# Interface variants of a minibinder against a Flavobacterium thioredoxin family protein

Target, a thioredoxin family protein from Flavobacterium: MGFFSNSVSEDTASWVALTDTSQLEDQGILVVLKHSTRCIVSKTVLKELNRSLEFNNATFLYLDLLQYRSISNYIAEKYGIHHESPQLLVISDGKVNYAASHSSIDSEVVNRMLNQ

Starting binder, 75 residues: SDPEFDRLVRETLQVAIEIGSPDFTRFVAELLAIAKQMFREAETEDEKEELKRQLRIAIKLLKKWRRKFARERAQ

Modelled complex:
Amino acid sequence: MGFFSNSVSEDTASWVALTDTSQLEDQGILVVLKHSTRCIVSKTVLKELNRSLEFNNATFLYLDLLQYRSISNYIAEKYGIHHESPQLLVISDGKVNYAASHSSIDSEVVNRMLNQ
Amino acid sequence: SDPEFDRLVRETLQVAIEIGSPDFTRFVAELLAIAKQMFREAETEDEKEELKRQLRIAIKLLKKWRRKFARERAQ
């Protein structure tokens, strides 16, 4: 599998790295992005999310699938949602209230959910 | 030397340009330069097909965003 890293800088300043499943037990609303730095689609989605997503009223968690695929598998099993890359989930009170992958990821929907 | 890959690269960049954001176009152009290098270095047909698959998905995504950006401009 062909692979590149860090040739195009990724802006993750608005995100907290998801490196431990205990972070999924936090109170409040979690926005989780499953992301692969080796995937053109995933990099393009992240660029658009950084432009269009309103980073407030939730904890925004970034899951690096190259390092933490096991956490992605945990999420898939816990919530019954097949792993996809990229995939965005909105989680509150232990429930997934939004799940979308690839071109289905819609920051306008997420922004509305977070401002309610 | 792969006409389908070359077409996908061209189409990806063209759709990005039509979005009308110079920052986004530069970002996509840089990603495509990397994809072209990866395609040249690919040792298997599976690796080449994966890059083509990613470009096909990226094109669909960019077309969706072209409509979104156009709507935002009209507001």

The site spans two stretches of the target. The first runs from loop residues R38 and C39 into a helix bearing hydrophobic I40, V41 and V45, polar T44, and charged K43, K47, E48 and R51. The second, H102 to E108, is largely polar. The binder meets them with helices 2 and 3.

All structures and binding outcomes here are computed rather than measured. Each candidate is compared with the parent, the best design up to that point.

## 1. L62Y

With L62Y installed, the binder is predicted to bind about as well as the parent. In helix 3, L62 only grazes target T44, whereas tyrosine packs against it and forms a hydrogen bond. Binder L61 and W65 lose contact with target V45, however, which may offset the gain. The edit is not retained.

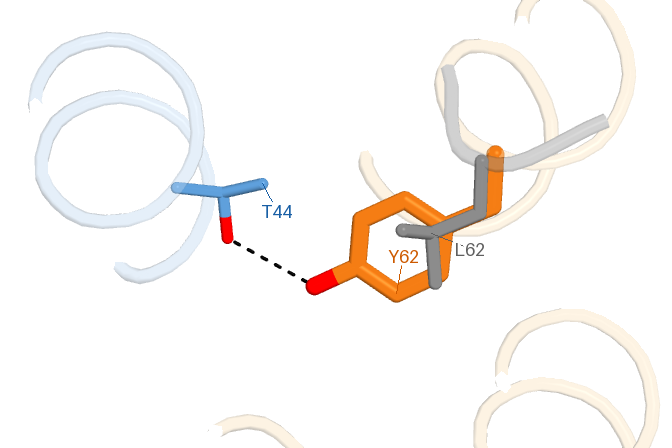
L62Y beside target T44, with the old side chain gray, the new one orange and target residues blue. These views use one predicted model apiece and draw its polar contacts as dashes; the text follows the consensus of the predictions, so the two can differ.

## 2. K64T

Predicted affinity for K64T shows a decline from the parent. K64, in helix 3, hydrogen bonds to the backbone of target S103, which threonine is probably too short to reach. Binder K68 also loses its contacts with target E48, S107 and E108. K64 stays.

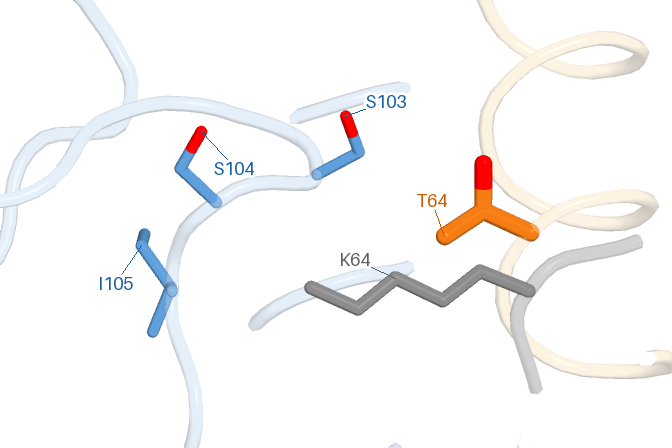
K64T with target S103, S104 and I105.

## 3. L31E and K60V

The pairing of L31E and K60V is predicted to help binding. In helix 2, L31 lies against target V8 and K43; glutamate lies against I40 and K43 and adds a salt bridge to that lysine. In helix 3, K60 has no persistent contact, and valine just brushes target S103. Binder L32 and L55 gain packing on target I40, while helix 2 loses contacts near the target's N-terminus.

Charge pairing plausibly contributes, but the effects of the edits cannot be separated. Both pass into the new parent.

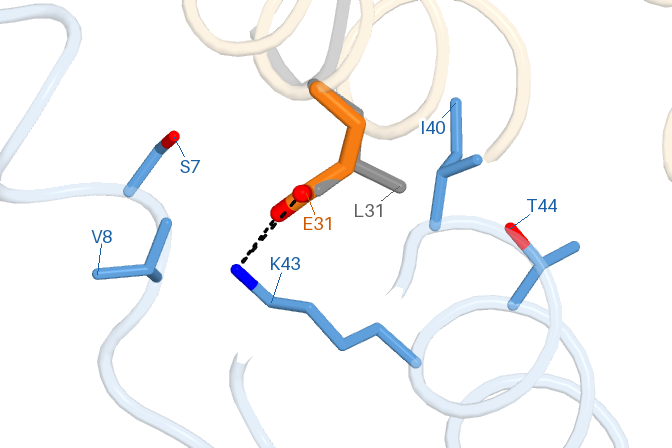
L31E among target S7, V8, I40, K43 and T44.

## 4. F69E and E72R

In the modelled complex, F69E with E72R reduces affinity. Near the end of helix 3, F69 rests on target E48 and R51, and E72 forms a salt bridge with R51. Neither replacement holds a contact, and binder K68 trades its salt bridge with target E48 for one with D106. Either edit could be responsible, and neither is kept.

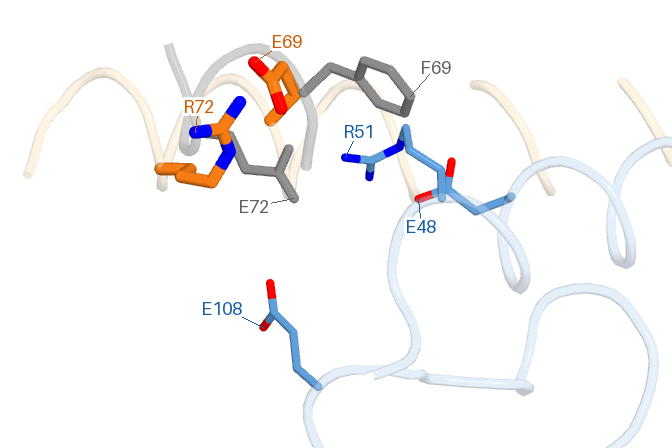
F69E and E72R with target E48, R51 and E108.

## 5. Q54M and R71K

Carrying Q54M and R71K, both in helix 3, the binder is expected to be far inferior to the parent. Methionine touches target C39 as glutamine does, while lysine fails to maintain the salt bridge from R71 to target E108. That bridge is the visible loss, but this candidate alone cannot assign the decline to either edit. The parent stands.

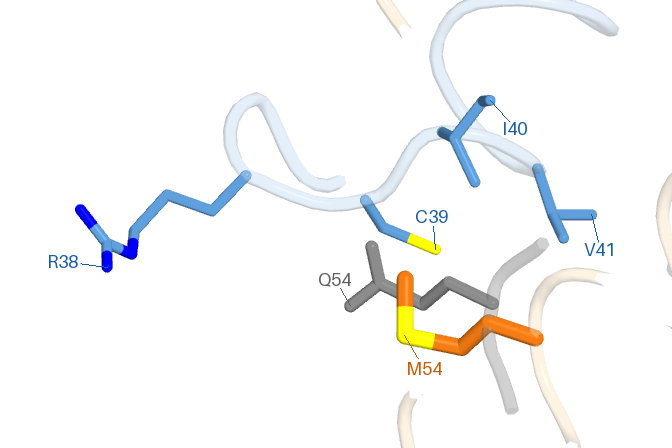
Q54M with target R38, C39, I40 and V41.

## 6. F27W

Computed affinity for F27W falls far below that of the parent. Both rings, projecting from helix 2, contact target K43, T44 and K47. Elsewhere, binder L32, I57 and W65 lose their packing on target I40, H102 and T44, respectively. The bulkier indole may prevent the binder from seating closely, and F27 is retained.

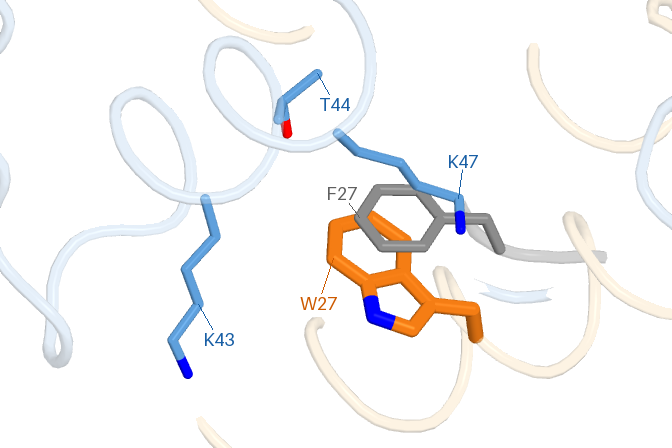
F27W against target K43, T44 and K47.

## 7. Q54M

Taken alone, Q54M is predicted to hurt binding severely. It therefore suffices for a large decline without R71K. Both side chains pack against target C39, so the contacts do not explain the result, although a polar amide may suit this loop better than a thioether. Q54 stays.

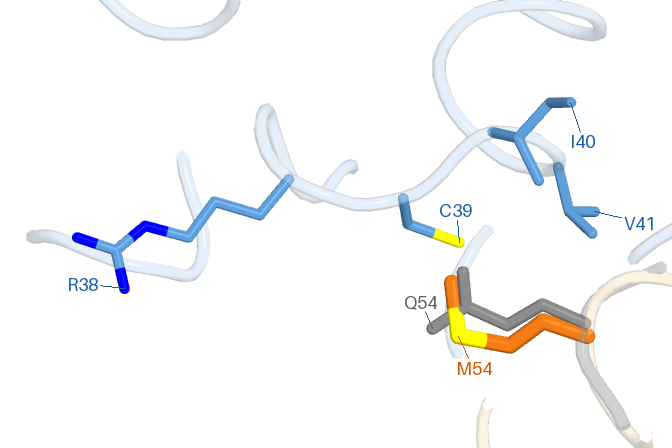
Q54M beside target residues R38 to V41.

## 8. F27Y

For the modelled complex, F27Y is a strongly affinity-reducing edit. F27 sits against target K43, T44 and K47, but the tyrosine variant cannot be placed reliably on the target. Together with F27W, this suggests a snug site with little room beyond phenylalanine, even for a hydroxyl. The edit is dropped.

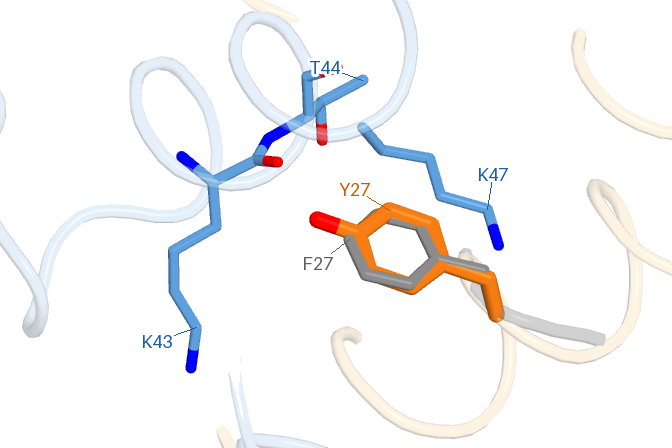
F27Y laid onto the parent's pose, with target K43, T44 and K47.

## 9. L32F and A58D

With L32F and A58D in place, predicted binding is far weaker. In the parent, L32 in helix 2 packs against target I40, and A58 in helix 3 lightly touches V41. The variant yields no dependable binding pose. Extra bulk or a carboxylate beside this hydrophobic patch could each be disruptive, and neither edit is carried forward.

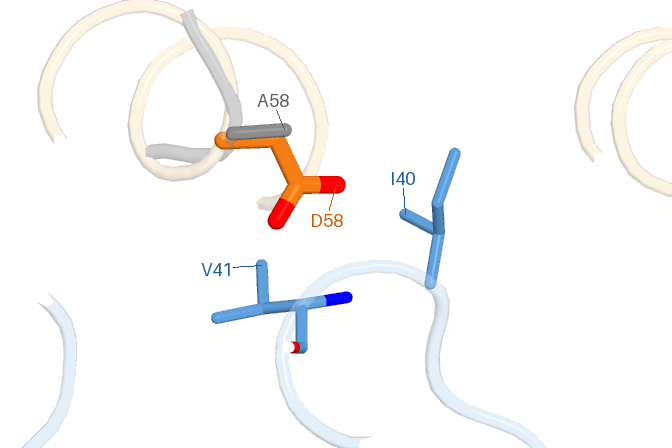
A58D laid onto the parent's pose, with target I40 and V41.

## 10. Q37K

Predicted affinity for Q37K shows no clear departure from the parent. Neither glutamine nor lysine at this helix 2 position keeps a contact with the target, which probably explains why the added charge matters little. The parent is unchanged.

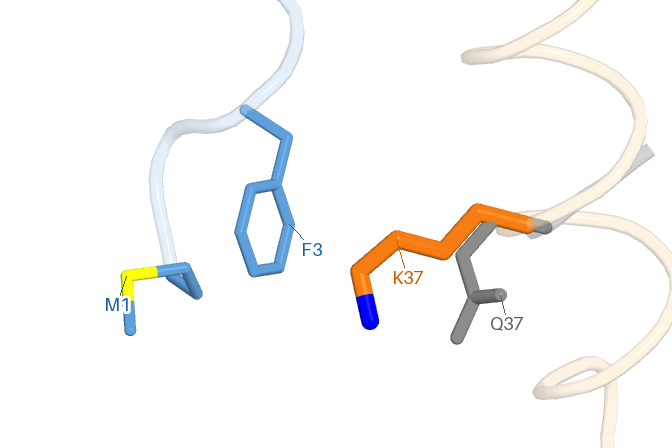
Q37K with target M1 and F3.

## 11. F24W

The F24W edit is predicted to help binding. F24, in helix 2, packs against target T44 and K47, and tryptophan keeps both while extending to E48. Its broader ring may cover the target helix better, although binder L32, I57 and L61 lose contact with target I40, H102 and T44, respectively. This candidate becomes the parent.

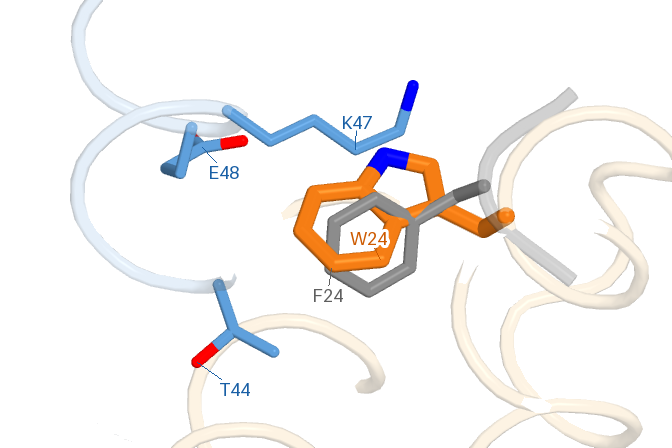
F24W against target T44, K47 and E48.

## 12. F69N

In the computed complex, F69N lowers affinity. The F69 ring lies against target R51, whereas asparagine makes no lasting contact, and binder K68 loses its hydrogen bond to target S107. Aromatic rings pair well with arginine, so losing this ring may contribute both here and in candidate 4. F69 stays.

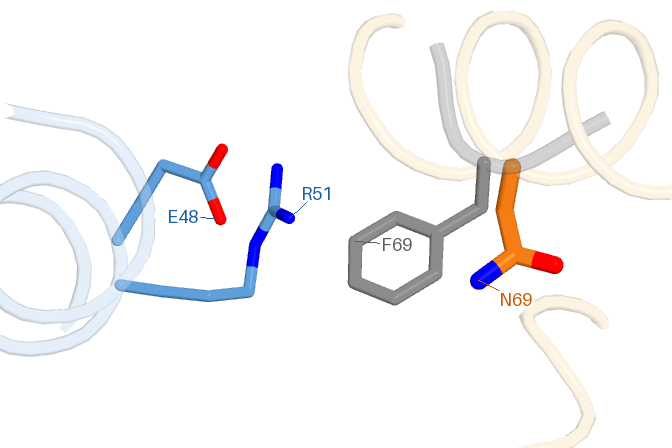
F69N with target E48 and R51.

## 13. W65I

With W65I installed, the design is predicted to be a superior binder. W65, in helix 3, contacts target T44, V45 and E48, while isoleucine retains only E48. However, binder V60 now packs on target S103, L61 regains target T44, and K68 is no longer close to the like charge of target R51. The smaller side chain may let helix 3 settle more favorably. W65I joins the parent.

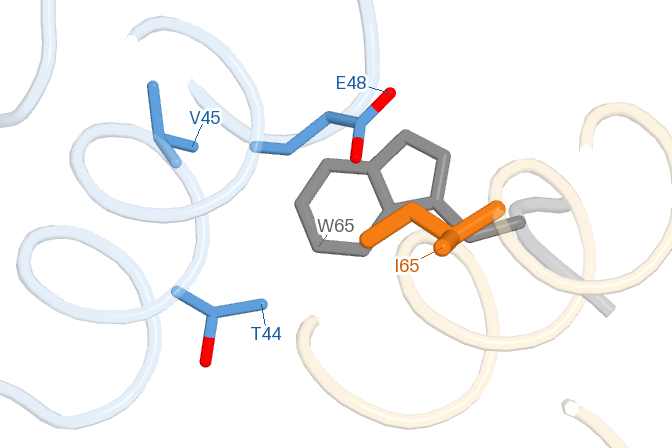
W65I with target T44, V45 and E48.

## 14. W24Q

Computed affinity for W24Q is about level with the parent. Glutamine keeps the packing on target K47 but gives up T44 and E48. Broad coverage therefore appears dispensable, at least with I65 present, which cautions against crediting the F24W gain simply to ring size. W24 remains.

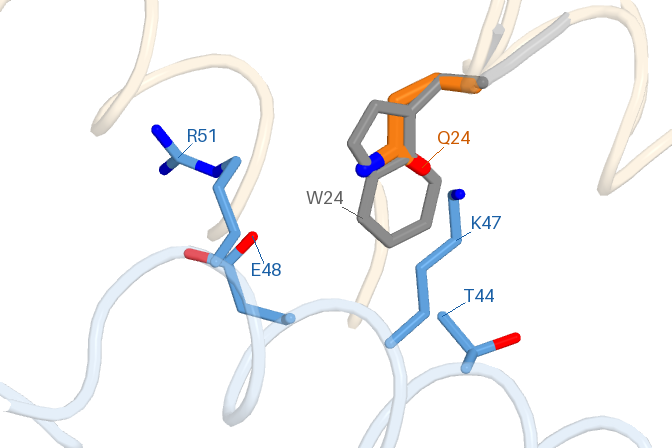
W24Q with target T44, K47, E48 and R51.

## 15. K68R

The K68R edit is expected to leave binding essentially unchanged. K68, in helix 3, forms a salt bridge with target E48, hydrogen bonds to S107 and touches E108. Arginine keeps these and adds salt bridges to D106 and E108, but also approaches target R51. Repulsion and the cost of desolvating charges may cancel the gain. K68 is kept.

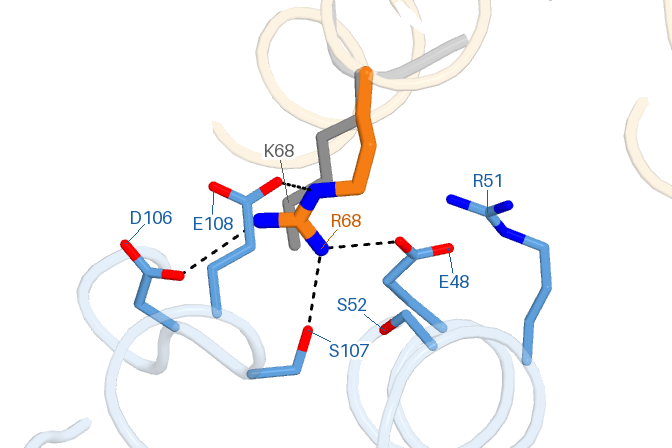
K68R among target E48, R51, S52, D106, S107 and E108.

## 16. R71L

For the modelled complex, R71L is affinity-neutral. Leucine loses the salt bridge to target E108 and makes no stable contact in its place. That bridge, near the binder's C-terminus, apparently contributes little, consistent with Q54M accounting for the decline in candidate 5. The parent stands.

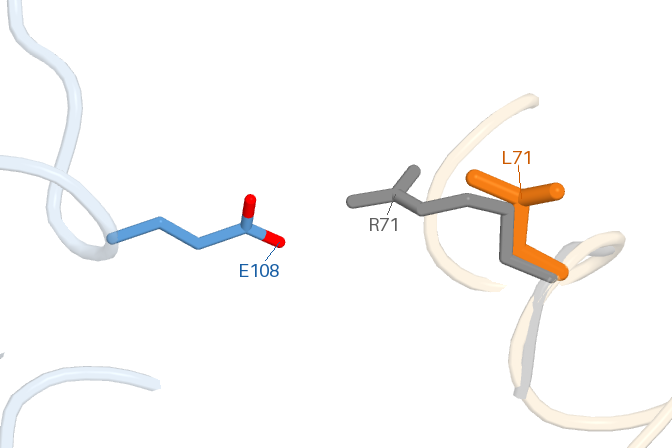
R71L beside target E108.

## 17. I34E

With I34E installed, the binder is predicted to be equivalent to the parent. Both side chains at this helix 2 position only skim target K43. Unlike binder E31, this glutamate forms no salt bridge, suggesting that opposite charges need suitable geometry as well as proximity. The edit is not retained.

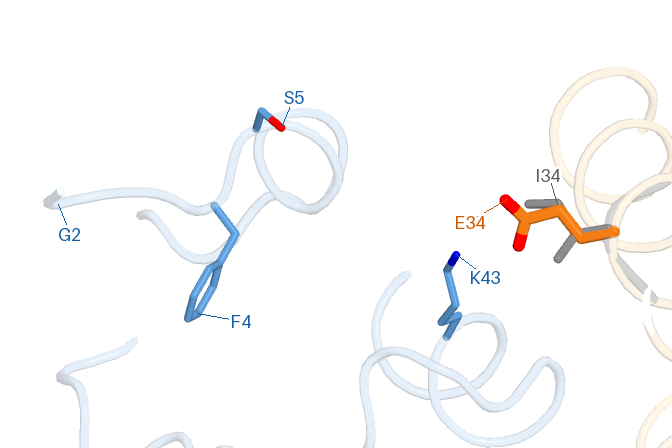
I34E with target G2, F4, S5 and K43.

## 18. I57V and V60E

Predicted affinity for I57V with V60E stays close to that of the parent. In helix 3, the shorter V57 still packs against target V41, and E60 replaces packing on target S103 with a hydrogen bond. Each position keeps its partner, which may explain the tie, though opposing effects cannot be excluded. Neither edit is kept.

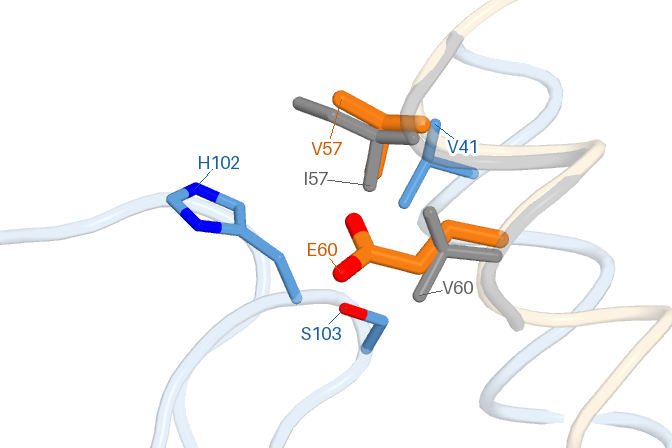
I57V and V60E with target V41, H102 and S103.

## Best design and target preferences

The best design is candidate 13, which carries F24W, L31E, K60V and W65I. It is predicted to bind far better than the start, and its interface is modelled with confidence.

Final sequence: SDPEFDRLVRETLQVAIEIGSPDWTRFVAEELAIAKQMFREAETEDEKEELKRQLRIAIVLLKKIRRKFARERAQ

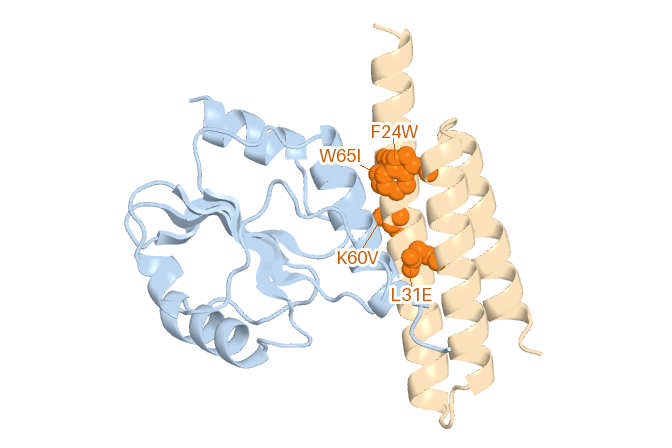
The final complex, with the target pale blue, the binder pale orange and side chains that differ from the start as orange spheres.

On binder helix 2, the predictions favor phenylalanine at position 27, against target K43, T44 and K47. Glutamate at 31 pairs with target K43, although its benefit is seen only together with V60. At position 24, tryptophan outranks phenylalanine, and glutamine does about as well as tryptophan alongside I65.

On helix 3, they favor glutamine at 54 beside target C39, lysine at 64 reaching the target S103 backbone, isoleucine over tryptophan at 65, and an aromatic ring at 69 against target R51. Aliphatic binder residues L55, I57 and L61 cover target I40, V41 and V45.

The predictions disfavor larger rings at binder position 27, methionine at 54, threonine at 64, asparagine at 69, and the combinations L32F with A58D and F69E with E72R. Extra salt bridges from position 68 and the loss of one from 71 make little difference, so close fit along the target helix appears to matter more than additional charge pairs at its edge.